Side-chain edits in a minibinder against a DUF4287 domain-containing protein

A tryptophan lay at the centre of the modelled binding site on the target, a DUF4287 domain-containing protein from Actinomycetes. An 81-residue minibinder directed at this site was edited one residue at a time, and each variant was compared with the best design so far, called the reference. All structures and outcomes described here were computed, and none was measured.

Target sequence: MPVTHSPEVHAKLIERIPAVTGRGLHEWFDALDQGPGLLRCSDRAYWLADEYGLPPWYAQALVTEYDRRRRNRSIPAPRRADERSPESA

Starting binder sequence: MPKAVRDAMRYMERQFRLLVNDPDASVRDLKWFAENTDNVAEFVEDEANDTAEDRFKARLYKRRLRFFKRVIERIIRRKLN

Structure prediction before any mutation:
């Protein structure tokens, strides 16, 4: 199971996604919104890589950033009830 | 060498050790890592400073990533055979 990147790696990956992939960050977030409701972060990253050809190096960072922004925008009752497996911290 | 590049290499070394020491690692996770070695090699090339020192270090990092990939691909073959 993938572990999270250092903040420096993560920031660089997010910065590079538009140039590397030809899609803006929000276009990728829209794809995740429309995608299957996979519980594990790694499974969503694999799905992006398989379905859109997103290089694995970037797929994990993208899913992590998507989850981070959703978590930071609001903190309702625990959202893990139906969507996330425990991930390394 | 930029910190992001050094951190990426530390991440890959840690992942390599975890995978080679886990007899139950799935073929999917092993293949994911193998493809990551290629992606990280490109990242190293793109993000290294344009100096002779960093060009040399990047070559060493890319050689190490190729070694990781060869070992992981051998493990994959054993699991599929």
């Amino acid at each position: 199971m993938p572990v999270t990147h250092s903040p420096e790696v993560h920031a660089k990956l997010i910065e590079r996604i538009p140039a590397v992939t030809g899609r803006g960050l929000h276009e990728w977030f829209d794809a995740l919104d429309q995608g299957p409701g996979l519980l594990r972060c790694s499974d969503r990253a694999y799905w992006l890589a398989d379905e859109y050809g997103l290089p694995p190096w970037y797929a994990q960072a993208l899913v992590t950033e998507y989850d981070r922004r959703r978590r930071n925008r609001s903190i309702p009752a625990p959202r893990r009830a139906d969507e996330r497996s425990p991930e390394s911290a | 060498m930029p910190k992001a590049v050094r951190d990426a290499m530390r991440y890959m070394e840690r992942q390599f050790r975890l995978l080679v020491n886990d007899p139950d690692a799935s073929v999917r996770d092993l293949k994911w890592f193998a493809e990551n070695t290629d992606n990280v090699a490109e990242f190293v090339e793109d993000e290294a400073n344009d100096t002779a020192e960093d060009r040399f270090k990047a070559r060493l990092y890319k050689r190490r990533l190729r070694f990781f990939k060869r070992v992981i691909e051998r493990i994959i073959r054993r699991k599929l055979n």

In the starting model, target W57 was surrounded by A8 and Y11 from binder helix 1 and by N36, N39, V40 and F43 from helix 2. Helix 1 also ran past target H5, S6, E8 and V9. On helix 2, binder W32 lay against target A45, Y46, A49, P56 and A59, while binder D46 and E47 met a basic patch formed by target K12 and R16.

The first variant, N39V, left predicted binding essentially unchanged. The asparagine on helix 2 had touched target W57, and the valine reached P55 and Y58 as well. Elsewhere, binder Y11 lost its contact with target W57, and binder D46 its packing against target R16. These changes may have offset each other, and the starting design remained the reference.

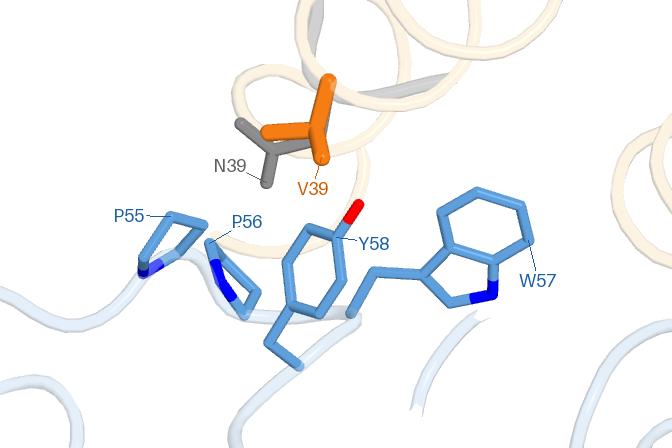
Binder edit N39V, with the old side chain in gray, the new one in orange and target P55, P56, W57 and Y58 in blue. Each close-up shows one of several predicted models, with close polar atoms joined by dashes; the text follows the consensus of the predictions, so the two can differ.

E47I was predicted to weaken binding. The glutamate on helix 2 had rested against target K12 and formed salt bridges with K12 and R16. The variant could not be placed reliably on the target, so its contacts were unknown, but isoleucine has no charge with which to pair with a basic patch. The edit was dropped.

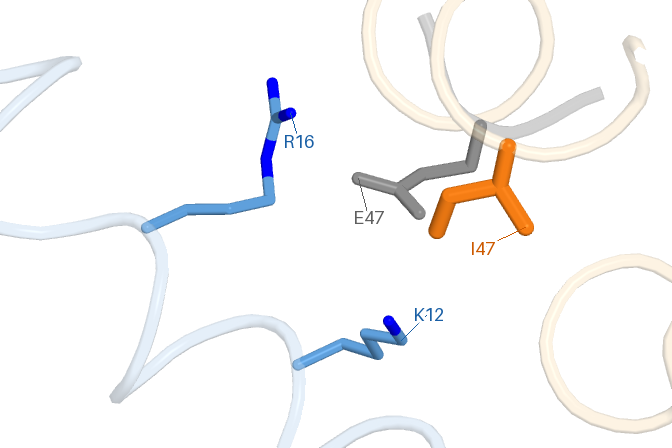
Binder edit E47I beside target K12 and R16.

With A8F, predicted binding was much weaker. The alanine on helix 1 had sat directly against target W57, and the phenylalanine variant yielded no dependable model of the complex. A space suited to a methyl group probably could not take an aromatic ring, and alanine was retained.

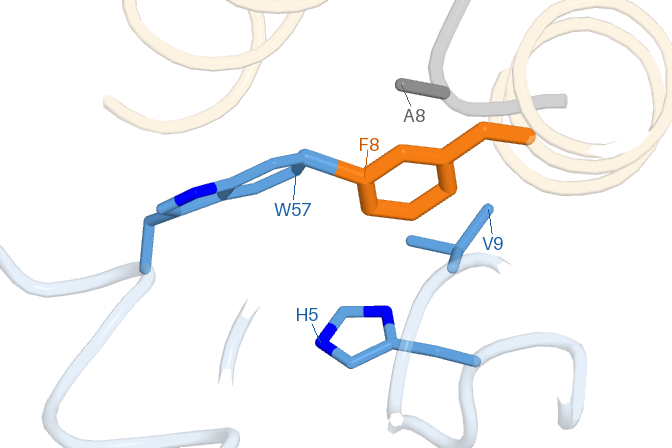
Binder edit A8F with target H5, V9 and W57.

F43Y reduced predicted binding and was not kept. On helix 2, the tyrosine touched target K12, L13, R16 and W57, just as the phenylalanine had, so the contacts did not explain the result. One possibility was the cost of partly burying a hydroxyl group without a hydrogen-bond partner.

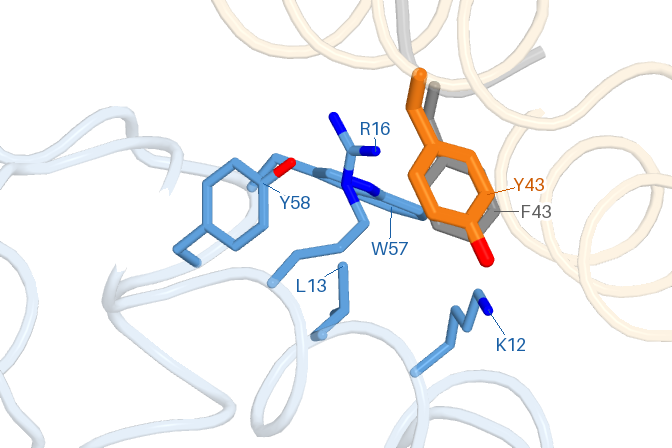
Binder edit F43Y among target K12, L13, R16, W57 and Y58.

M12K was also predicted to weaken binding. The methionine on helix 1 had made no consistent contact with the target, and the placement of the lysine variant was uncertain. The effect may have been indirect, with a new charge disturbing the binder's own packing. The reference stayed as it was.

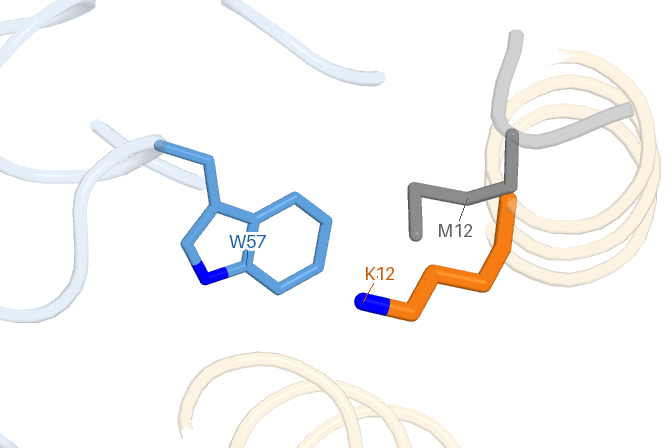
Binder edit M12K shown with target W57.

E47D greatly reduced predicted binding and was discarded. Aspartate keeps the charge that had paired with target K12 and R16 but is shorter by a methylene group, and no reliable bound arrangement emerged. Taken with E47I, this suggested that the position needed both the charge and the reach of glutamate. It remained unclear why aspartate fared worse than isoleucine.

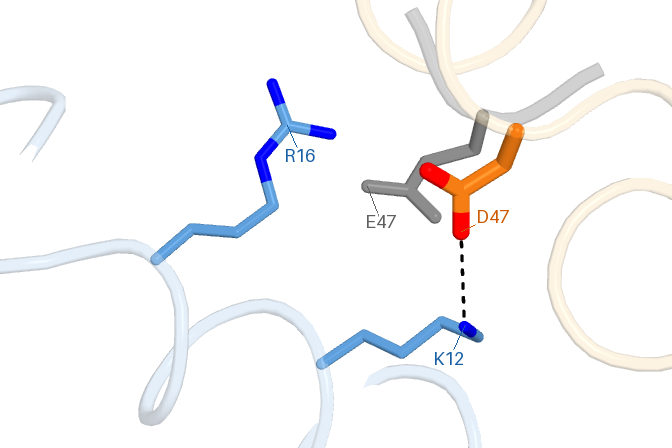
Binder edit E47D beside target K12 and R16.

For K31R, predicted binding was about the same. Neither lysine nor arginine at this helix 2 position engaged the target steadily, consistent with a conservative exchange outside the interface. Binder R14 gained a contact with target V3 without evident benefit, and the edit was not carried forward.

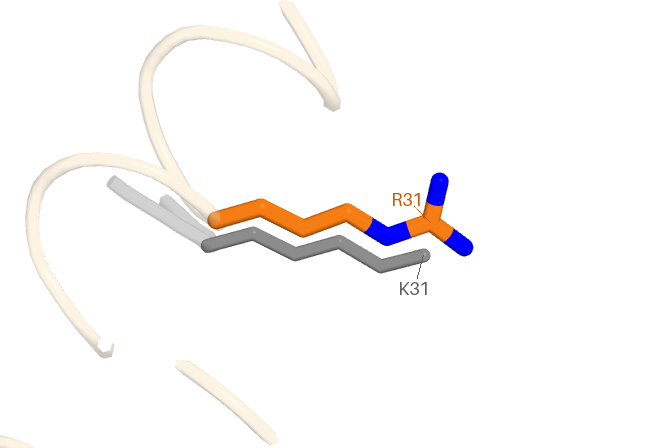
Binder edit K31R, with no target residue near enough to be drawn.

A4G was predicted to weaken binding greatly. The alanine, early in helix 1, had fitted against target E8 and V9, whereas the glycine variant had no well-defined position on the target. Glycine removes the methyl group and tends to destabilize helices, and either effect could have contributed. Alanine was kept.

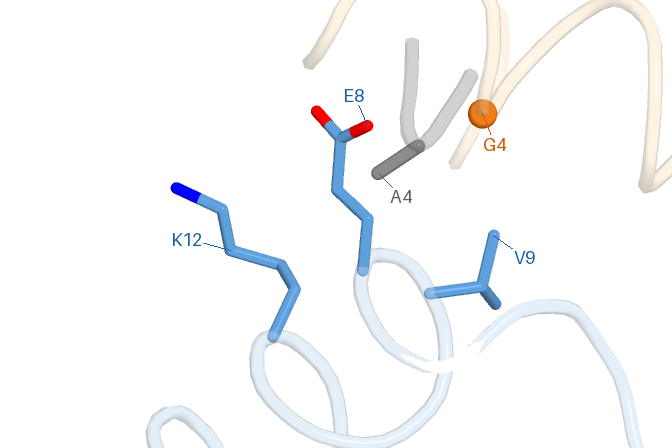
Binder edit A4G with target E8, V9 and K12.

Predicted binding was weaker with N36Y, which was set aside. The asparagine on helix 2 had lain against target P56 and W57 and formed a hydrogen bond to the W57 backbone. The variant's model was too uncertain to read contacts from, but a large, rigid ring may have fitted poorly so close to the target's main chain.

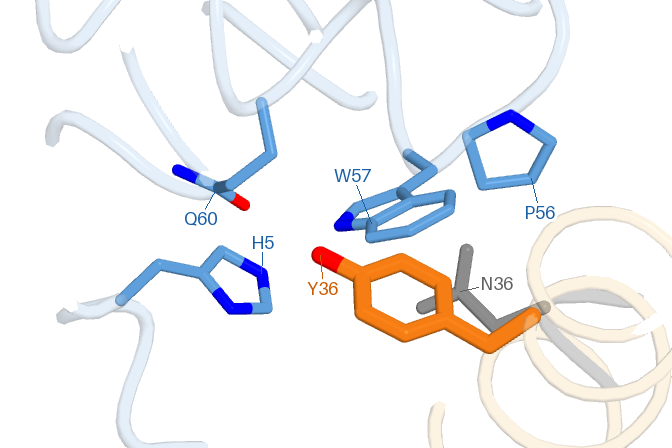
Binder edit N36Y with target H5, P56, W57 and Q60.

R28F reduced predicted binding. The arginine on helix 2 had leaned against target Y46, and no trustworthy complex was obtained with phenylalanine. Although aromatic rings can stack, a long, flexible cation may have suited this tyrosine better, and the reference kept its arginine.

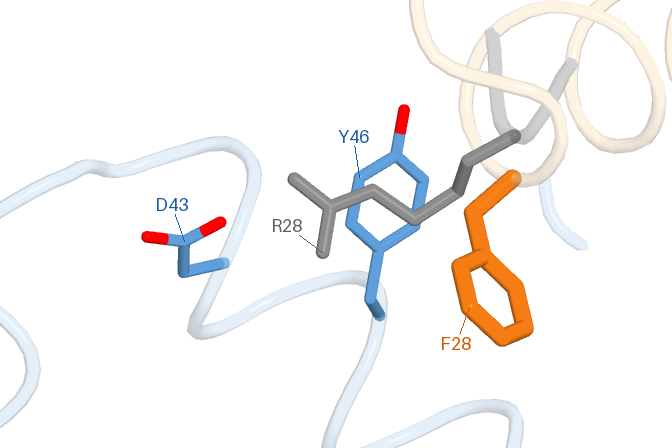
Binder edit R28F near target D43 and Y46.

D46W was predicted to weaken binding and was not adopted. The aspartate on helix 2 had touched target R16 and formed a salt bridge with it, while the tryptophan variant's binding geometry was unresolved. Loss of the charge pair, added bulk or both could have been responsible.

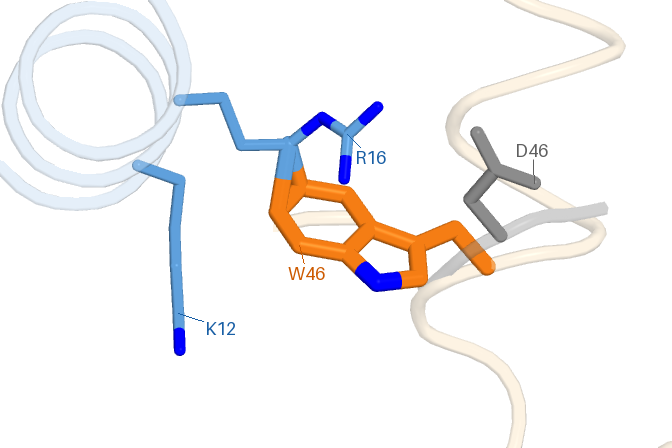
Binder edit D46W beside target K12 and R16.

With Q15T, predicted binding was reduced. The glutamine on helix 1 had only grazed target M1 and V3. Threonine made no lasting target contact, and binder Y11 lost its contact with target W57. Because threonine branches near the backbone and is less favorable in helices, it may have unsettled helix 1. Glutamine was retained.

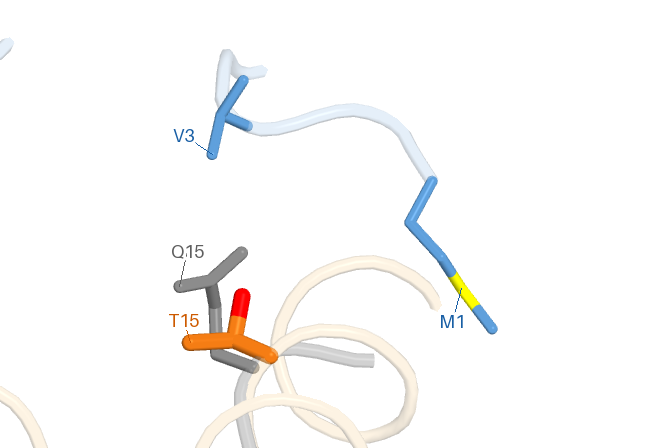
Binder edit Q15T with target M1 and V3.

Y11E was predicted to strengthen binding greatly. The tyrosine on helix 1 had lain against target H5 and W57. Glutamate gave up W57 but stayed against H5, and it formed hydrogen bonds to H5 and to the backbone of target S6. Elsewhere, binder Q15 and L19 settled against target M1 and binder D29 hydrogen-bonded to its backbone, while packing was lost between binder F43 and target L13 and between binder D46 and target R16. A carboxylate is a good acceptor for histidine and for the free backbone amides of a loop, which probably made it the better partner for this stretch of the target. The Y11E variant became the reference.

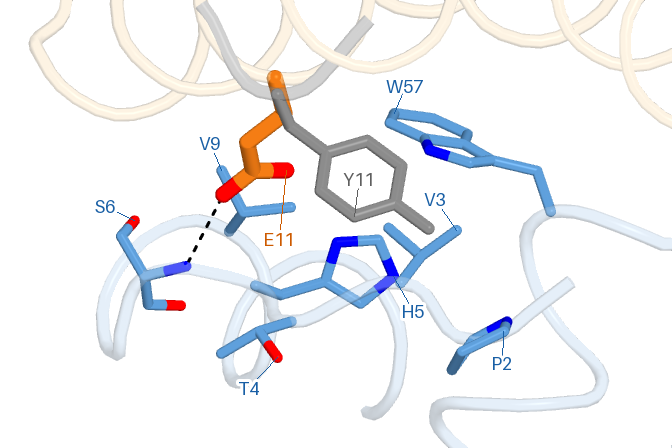
Binder edit Y11E with target P2, V3, T4, H5, S6, V9 and W57.

Added to this reference, A41S left predicted binding essentially unchanged and was not kept. Neither side chain at this helix 2 position had a persistent target contact. The contacts of binder Q15 and D29 with target M1 disappeared at little cost, suggesting that they had not been the main source of the gain from Y11E.

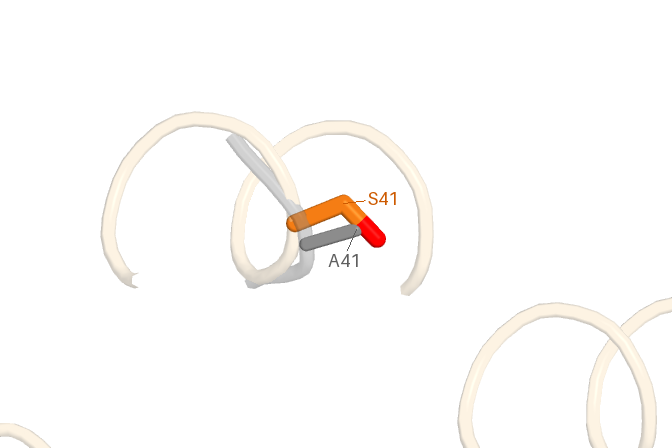
Binder edit A41S, with no target residue close enough to appear.

A4M made predicted binding much weaker and was discarded. In the reference, the alanine touched target E8, whereas methionine reached target K12 instead. Binder K3 lost its packing and salt bridge with target E8. Binder E11 lost its hydrogen bond to target H5, gaining contacts with V3 and T4 and a hydrogen bond to the T4 backbone. The longer side chain appeared to have shifted helix 1, and together with A4G this pointed to a space sized for alanine.

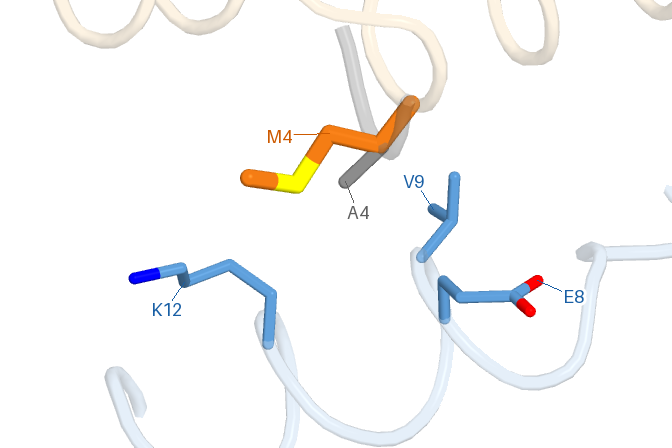
Binder edit A4M with target E8, V9 and K12.

N36M improved predicted binding. In the reference, the asparagine touched target W57 and hydrogen-bonded to its backbone. Methionine lay against both P56 and W57, and binder N39 took over the backbone hydrogen bond. A flexible nonpolar chain could plausibly follow the proline and indole rings where the rigid tyrosine of N36Y could not, although that edit had been tested before Y11E was present. N36M was carried forward.

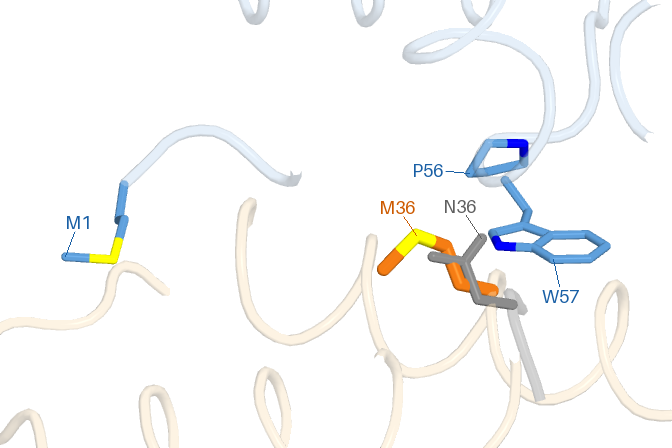
Binder edit N36M with target M1, P56 and W57.

The best design overall was therefore Y11E+N36M. Its predicted binding was much stronger than that of the starting design, and its interface was modelled with confidence.

Final binder sequence: MPKAVRDAMREMERQFRLLVNDPDASVRDLKWFAEMTDNVAEFVEDEANDTAEDRFKARLYKRRLRFFKRVIERIIRRKLN

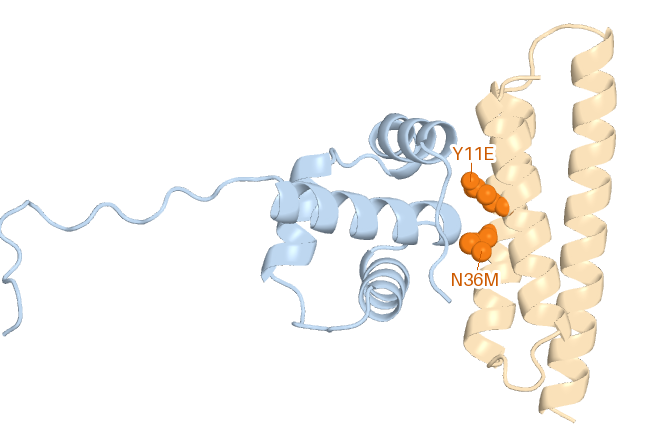
The whole final complex, with the target in pale blue, the binder in pale orange and the side chains changed by Y11E+N36M as orange spheres.

Overall, the predictions favored a binder that enclosed target W57 with closely fitted, mostly nonpolar side chains: a small alanine at position 8, a flexible methionine at 36 and phenylalanine at 43, with binder N39 supplying a hydrogen bond to the target backbone. Around this core they favored glutamate at 11 for target H5 and S6, alanine at 4 beside target E8, arginine at 28 against target Y46, aspartate at 46 for target R16, and glutamate at 47 for target K12 and R16. Binder K3, D7, D29, W32, E35 and V40 also lined the interface but were never varied, so their requirements remained untested. The predictions disfavored extra bulk at 4 or 8, glycine at 4, tyrosine at 36 or 43, phenylalanine at 28, hydrophobic replacements for the acids at 46 and 47, and a shorter acid at 47. They also disfavored lysine at 12 and threonine at 15, even though those positions made little direct contact with the target.